Researcher: The target is a WG repeat-containing protein from the Bacteroidota/Chlorobiota group.

Target sequence: MKKLSFGIIIIFLISACSSKNENYLIKFYEGEFDEIGVPSGYLSSKGDTIIPIGKYFYCYTDTIRNFGMVIEQGTGKILGIDQNGTELYQVFNYDNGPDYVKSGLFRIIKQGKIGYADSNGKIVIQPRFNCAHPFKEDLAKVSDNCETIQDGEHSIWKSDNWYHITKNGIRVDK

Starting minibinder sequence: MVLELRRKLRKLGYNVGASRFKENGKDRYLLGIAAMDSPYFNEAIMPGNEELFDVFKYFDTSEELKEFLQDYLAEKEAEAAQ

Folding the sequences together gives this model.
């Protein structure tokens, strides 16, 4: 009698294509060259359009493996996005560009609060501060309550309640 | 042509960025090439980041950039055939 061989076996399809190296975005543009004012977008490694041309005003990052940065149309906000094209948060704008990485962290904004992310775009210190300075020597000066005051053509932060945090977001002067 | 050269190099594992900008009223061109498994992610092609790229090179004309890129592609195709 022939054995009962219900397709049990067949599952051997292959799926060997789950490599991490295959989940990234590559910048593309309509012209021959990337330049200010020429729209761009992102393709997957397989050539699928993930971010269509013109969705963003500018795309900073050439290859997105974990984290990339783009400029939102109409607002000029710098947004962090992941390798799936998902918008994560706003990147703090400093010196006409994305915030600098200091002590391995840069500032992000979510719901009007400032926090910090690492160079892979992972939130390390959840956005909770009203004002937050960049890290210096592994400490950051922050405040839960501050106001922005115009000082000539510049603005500054004023608060009676500054304190310091570690790179893990732990307050150190109390 | 630059687009097609970039696409061919991507199939070989290289990301290619090619920029045009103005310097003293004249066009200039910047080419950046990095292996897609390098720490190139999240970095813009800009002064100060040269060491993160396999190629970071300026050209005065688009033709010079295209010739360089054609030669680079040929070299990488030959390496892949080994």
């Amino acid at each position: 009698m022939k054995k009962l061989s219900f397709g049990i076996i067949i599952i051997f399809l292959i799926s060997a294509c789950s490599s991490k190296n295959e989940n990234y975005l590559i910048k593309f543009y309509e012209g021959e060259f990337d330049e200010i004012g020429v729209p761009s977008g992102y393709l997957s490694s397989k050539g699928d359009t993930i971010i269509p041309i013109g969705k963003y005003f500018y795309c900073y990052t050439d290859t997105i493996r974990n984290f990339g940065m783009v400029i939102e149309q109409g607002t000029g906000k710098i947004l962090g996005i992941d390798q799936n094209g998902t918008e994560l948060y706003q990147v703090f704008n400093y010196d006409n560009g994305p915030d600098y990485v200091k002590s391995g962290l840069f500032r992000i904004i979510k719901q009007g609060k400032i926090g910090y992310a690492d160079s892979n775009g992972k939130i390390v210190i959840q956005p909770r501060f009203n004002c937050a300075h960049p890290f210096k020597e592994d400490l950051a000066k922050v405040s839960d309550n501050c106001e922005t005051i115009q000082d000539g053509e510049h603005s500054i932060w004023k608060s009676d309640n500054w304190y310091h945090i570690t790179k893990n977001g732990i307050r150190v002067d109390k | 042509m630059v687009l097609e050269l970039r696409r061919k190099l991507r199939k070989l594992g290289y990301n290619v960025g090619a920029s045009r900008f103005k310097e003293n009223g004249k066009d200039r061109y910047l080419l950046g090439i990095a292996a897609m498994d390098s720490p190139y992610f999240n970095e813009a092609i800009m002064p100060g980041n040269e060491e993160l790229f396999d190629v970071f090179k300026y050209f005065d004309t688009s033709e010079e950039l295209k010739e360089f890129l054609q030669d680079y592609l040929a070299e990488k195709e030959a390496e892949a055939a080994q």

Modeller: All structures and binding effects here are computed estimates, untested by experiment.

Researcher: Suppose the binder carries R7M and A44M. Does it bind more poorly?

Modeller: No, it is predicted to bind better, and becomes the template for further replacements. In helix 1, R7 has no steady partner, whereas M7 rests against target I26, a plausible hydrophobic match. Position 44, in helix 2, makes no lasting contact either way. The binder also shifts, and its R6 loses a hydrogen bond to target Y29.

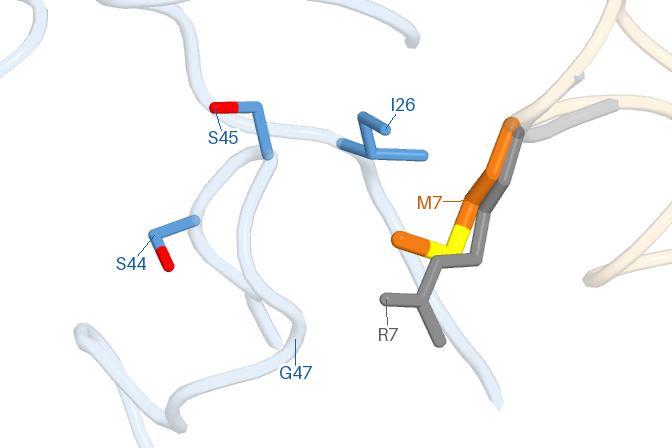
R7M near target I26 and S45, with the old binder laid onto the new pose, the old side chain gray, the new one orange and target residues blue. These views use one predicted model apiece and draw its polar contacts as dashes; the description keeps to bonds found in a majority of the models.

Researcher: Is the R10L, A18F, R20N mutant a stronger binder than the template, or a weaker one?

Modeller: A weaker one, by prediction. L10 still meets target Y24 and I26, but lacks arginine's salt bridge to D62 and hydrogen bond to T63. In binder strand 1, positions 18 and 20 lose their backbone hydrogen bonds with target D34, which may loosen that edge of the interface.

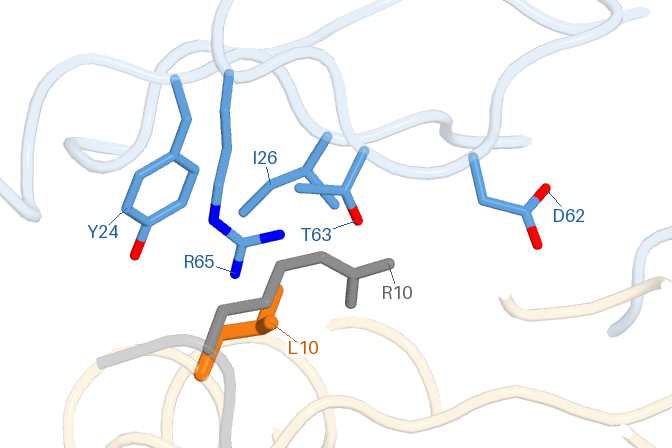
R10L among target Y24, I26, D62 and T63.

Researcher: What would you anticipate from M1E with L3Y?

Modeller: A decline in predicted binding. Binder residue 1 only grazes target E32 either way. In helix 1, L3 lies against target F28, while the larger, more polar tyrosine finds no steady partner and the pose moves. Binder R6 also trades its hydrogen bond to the target K27 backbone for one to target Y29.

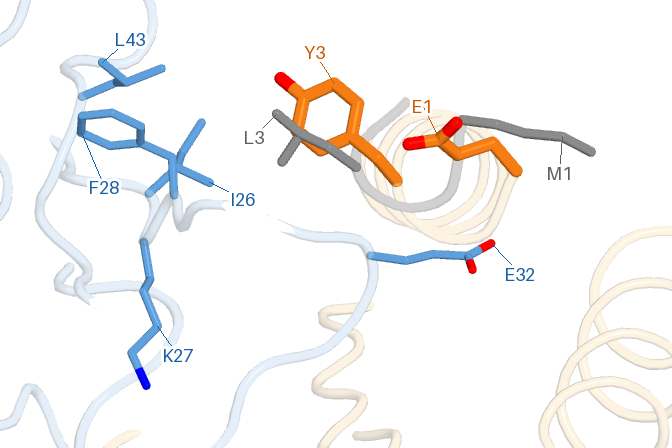
L3Y and M1E near target F28, E32 and L43.

Researcher: Suppose R6Q, K11I and S19E are present. Is the binder poorer?

Modeller: Yes, it is predicted to be far poorer. In the template, R6 bonds to the target K27 backbone and pairs with target D62, K11 skims target Y24, and S19 touches target D34. Removing positive charges and adding a negative one could be unfavorable near those aspartates, but the mutant cannot be placed reliably enough to tell.

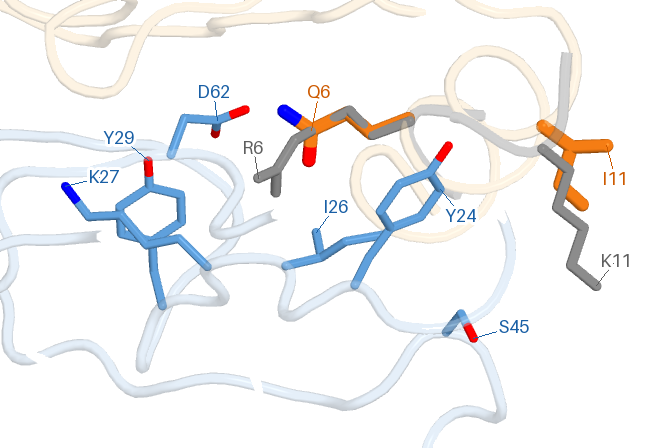
R6Q and K11I with target Y24, K27, Y29 and D62.

Researcher: Does V16K with Y29L make a stronger binder or a weaker one?

Modeller: A much weaker one in the model, again without a trustworthy pose. Beforehand, V16 in strand 1 just reaches target D62, and the binder's Y29, in strand 2, sits against target F33. Those contacts don't reveal which replacement is responsible.

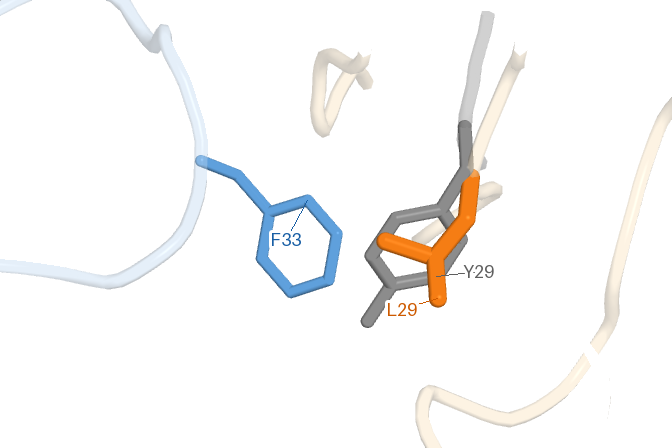
Binder Y29L beside target F33.

Researcher: What do you expect from L3D and L65V?

Modeller: A decline in computed binding. D3 gives up target F28 and only brushes G31 and E32, and a carboxylate is probably a poor substitute for leucine against that ring. In helix 3, V65 keeps leucine's contact with target F33, though binder V2 leaves F33 as the pose shifts.

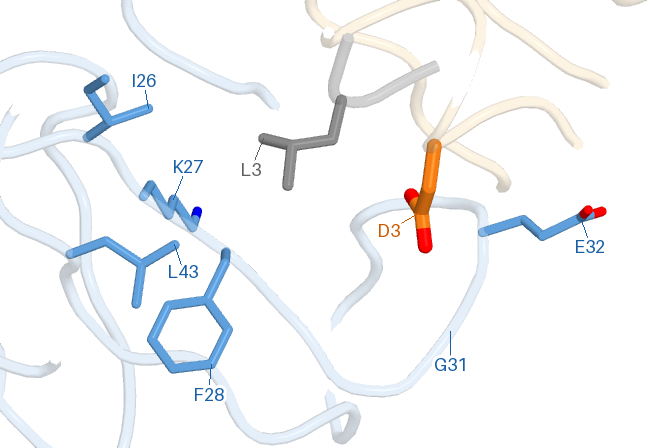
L3D near target F28, G31 and E32.

Researcher: Would R10A with N15S make a poorer binder?

Modeller: No, a far better one by prediction, and this mutant becomes the template. A10, in helix 1, keeps target Y24 while giving up I26, D62 and T63. S15, in strand 1, preserves asparagine's hydrogen bond to target T63. Binder R6 exchanges its salt bridge with target D62 for a hydrogen bond to target Y29, and the binder's K11 backbone bonds to target Y24. Smaller side chains may let the binder settle more comfortably, though neither replacement can be credited alone.

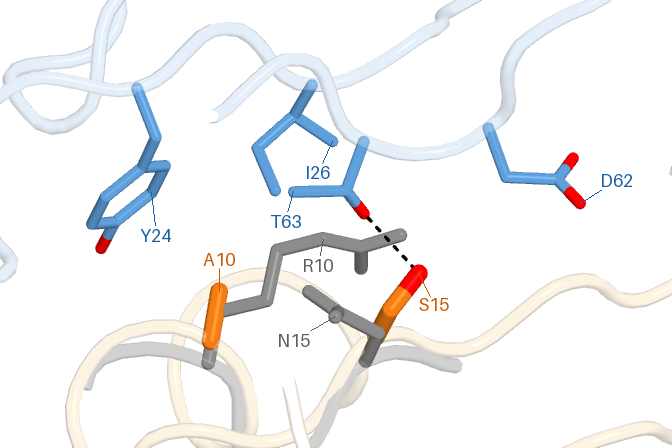
R10A and N15S with target Y24, I26, D62 and T63.

Researcher: Which describes the R6Q, S15H mutant, stronger or weaker?

Modeller: Far weaker, as modelled. Q6 hardly reaches target K27 and Y29, losing arginine's hydrogen bonds, perhaps because it is shorter. H15 still bonds to target T63 and also leans on D62, so I suspect position 6, although histidine's bulk may contribute.

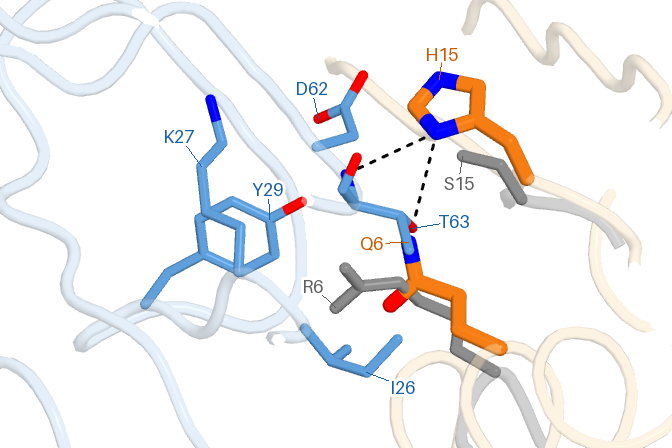
R6Q and S15H with target K27, Y29, D62 and T63.

Researcher: What outcome would you anticipate for R20L, Y29M and D37P?

Modeller: A large predicted decline. L20 loses the backbone pairing with target D34, the salt bridge to E35 and the contact with F33. Binder M29 stays on that ring. Loop residue 37, formerly just grazing target R65, now meets it along with target F12 and I14, but the binder moves and its S15 lets go of target T63. The new contacts apparently don't compensate.

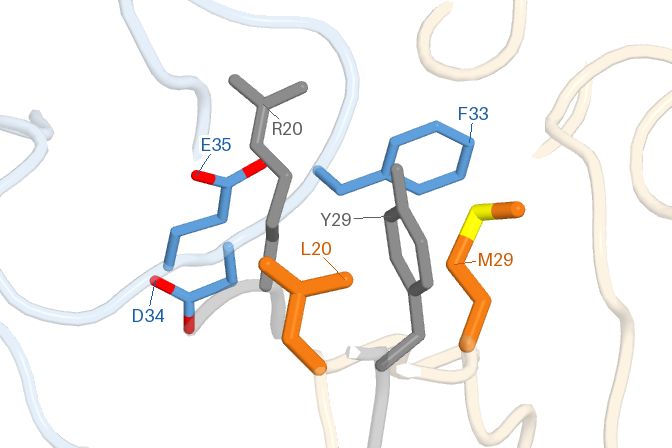
R20L and Y29M beside target F33, D34 and E35.

Researcher: Suppose the template carries L3E and L65M. Does binding suffer?

Modeller: Yes, it is predicted to. E3 only skims target F28, again suggesting that a charge cannot stand in for leucine's hydrophobic contact. M65 remains against target F33, while binder A18 loses touch with that ring, so either replacement could matter.

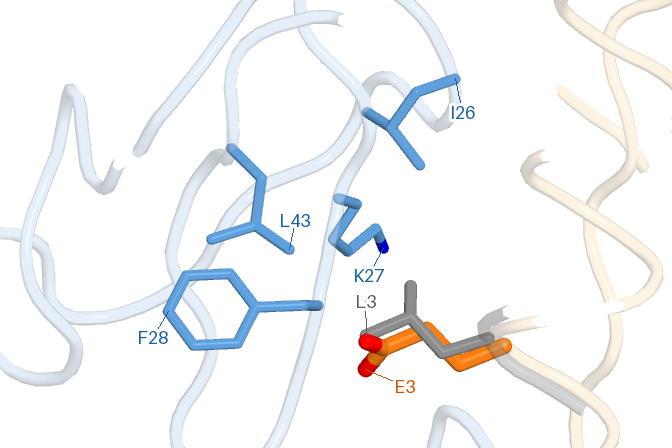
L3E near target F28 and L43.

Researcher: Is the L3V, S15L mutant stronger or weaker than the template?

Modeller: Weaker, in the prediction. Valine is hydrophobic but shorter, and scarcely reaches target F28. L15 touches target T63 but has no hydroxyl to keep serine's hydrogen bond. Binder M44 also loses a contact with target Y60 that it has in the current template.

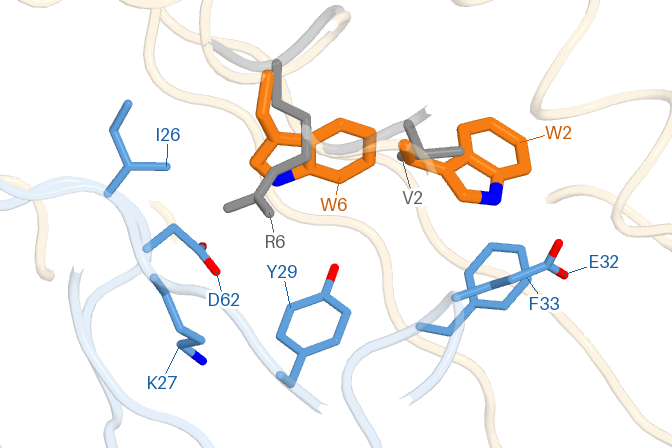
R6W and V2W with target I26, K27, Y29, E32 and F33.

Researcher: What would you expect from V2W, R6W and F41D?

Modeller: A steep fall in modelled binding. W2 retains valine's contacts with target E32 and F33, but W6 lies on target I26 without arginine's hydrogen bonds. In helix 2, F41 rests on target R65, whereas D41 finds no steady partner despite its complementary charge. The pose shifts too, taking binder L3 off target F28.

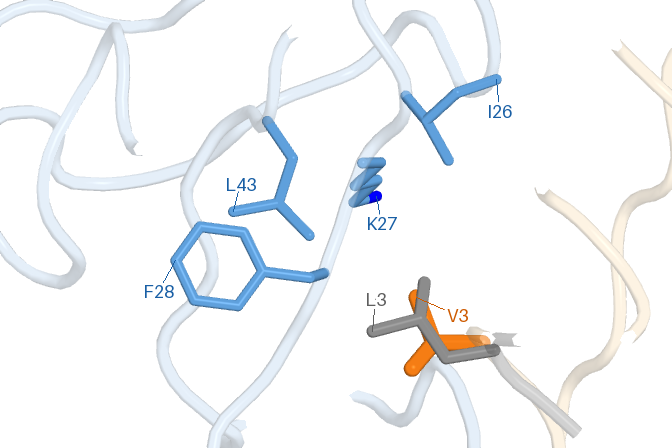
L3V near target K27, F28 and L43.

Researcher: Suppose S38D, M44A and P47Y are present. Is this a poorer binder?

Modeller: No, it is predicted to be better, and is the new template. P47 in helix 2 has no stable contact, but Y47 lies along target D99, Y100 and V101 and hydrogen bonds to the backbone of D99 and V101. A ring tipped with a hydroxyl seems well suited to that loop. Binder N42 also gains bonds to target N66 and N120. Loop residue D38 only brushes target R65, and A44 gives up target Y60. Tyrosine is the likeliest contributor, though no mutant isolates it.

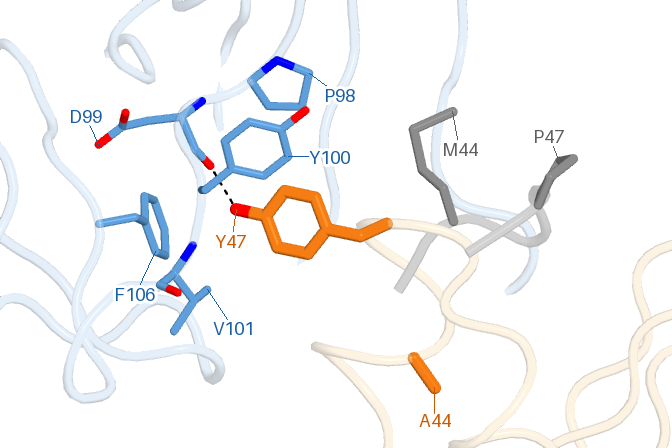
P47Y and M44A with target D99, Y100 and V101, the old binder laid onto the new pose.

Researcher: Does K11R with K66A bind more strongly or more weakly?

Modeller: Neither; predicted binding is equivalent, so the template stays. Binder position 11 bonds to target Y24 through its backbone, which arginine preserves. A66, in helix 3, loses lysine's salt bridge to target E32 and its contact with F33, suggesting that these are dispensable.

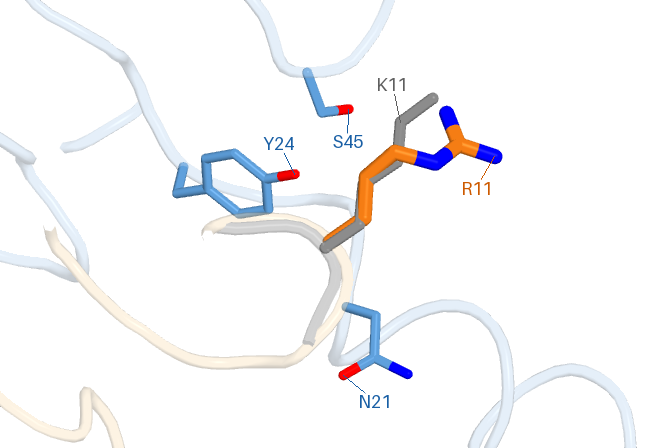
K11R near target N21, Y24 and S45.

Researcher: What do you anticipate from A18L with Y29L?

Modeller: Essentially no predicted change, and neither is kept. Both leucines maintain contact with target F33, and L18 keeps the backbone pairing with target D34. Binder L3 slips off target F28 without evident cost. Tolerance of Y29L here points toward V16K in the earlier pair, although the template differs.

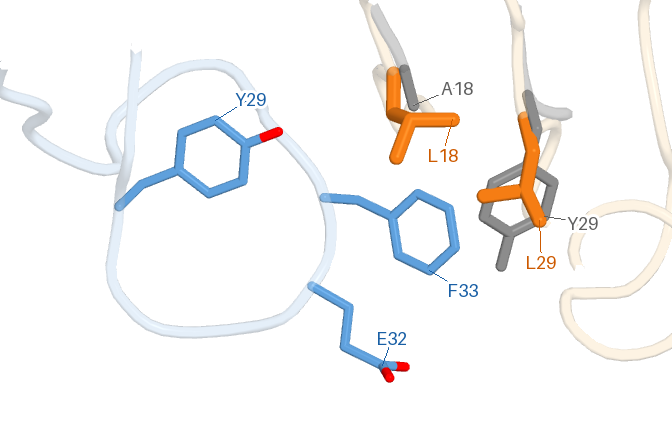
Binder A18L and Y29L with target Y29, E32 and F33.

Researcher: Would M1A and R20Y leave the binder poorer?

Modeller: No, about as good as before in the model, and the template stands. Binder residue 1 remains peripheral. Y20 loses the salt bridge to target E35, but lies against F33 and E35 and retains the backbone bond with D34. Asparagine and leucine both lose that bond, so it may matter more than the charge.

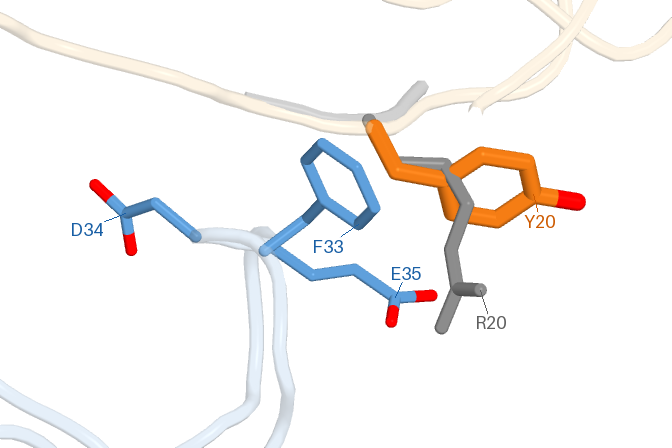
R20Y beside target F33, D34 and E35.

Researcher: Is the L12A, S19N mutant stronger or weaker?

Modeller: Neither; it is expected to bind equivalently and isn't carried forward. Position 12, in helix 1, has no steady target partner either way. N19 touches target D34 more lightly than serine does, apparently at little cost.

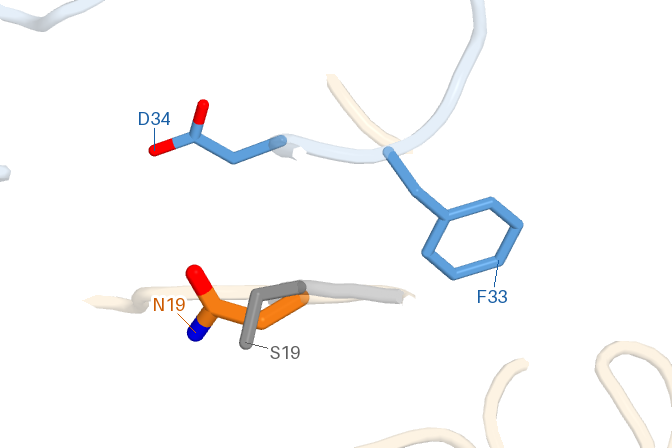
S19N beside target F33 and D34.

Researcher: Which design is best overall?

Modeller: The one carrying R7M, R10A, N15S, S38D and P47Y, with position 44 back to alanine. It has a confidently modelled interface and is predicted to bind far better than the start.

Its sequence: MVLELRMKLAKLGYSVGASRFKENGKDRYLLGIAAMDDPYFNEAIMYGNEELFDVFKYFDTSEELKEFLQDYLAEKEAEAAQ

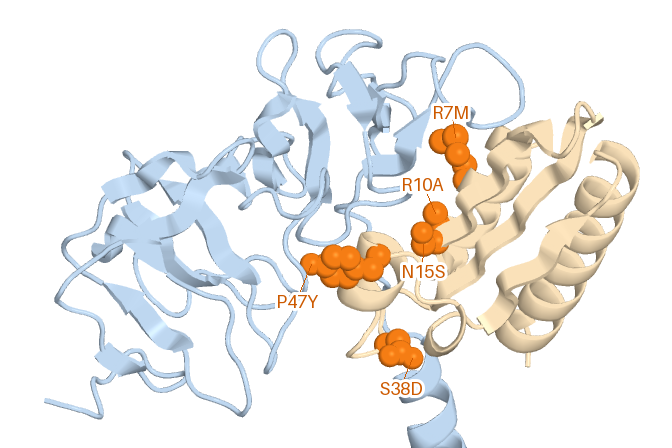
The whole final complex, with the target pale blue, the binder pale orange and side chains that differ from the start as orange spheres.

Researcher: What does this target want from a binder?

Modeller: The replacements come in groups, so individual roles are inferences. In binder helix 1, the predictions favor leucine at 3 against target F28, arginine at 6 bonding to target K27 and Y29, and methionine at 7 with a small alanine at 10 over target I26 and Y24. In strand 1, they favor serine at 15 for target T63, and backbone pairing from 18 and 20 to target D34. Target F33 is surrounded by binder positions including 18, 20, 29 and 65, and accepts some variety in hydrophobic side chains. In helix 2, the favored design has phenylalanine at 41 on target R65 and tyrosine at 47 along the target's D99 to V101 loop.

The predictions argue against replacing binder R6, putting acidic, shorter or aromatic residues at 3, enlarging 15, or disturbing the strand pairing. Salt bridges from binder positions 10, 20 and 66 appear expendable, so a close fit and well-placed hydrogen bonds seem to matter more than matching charges.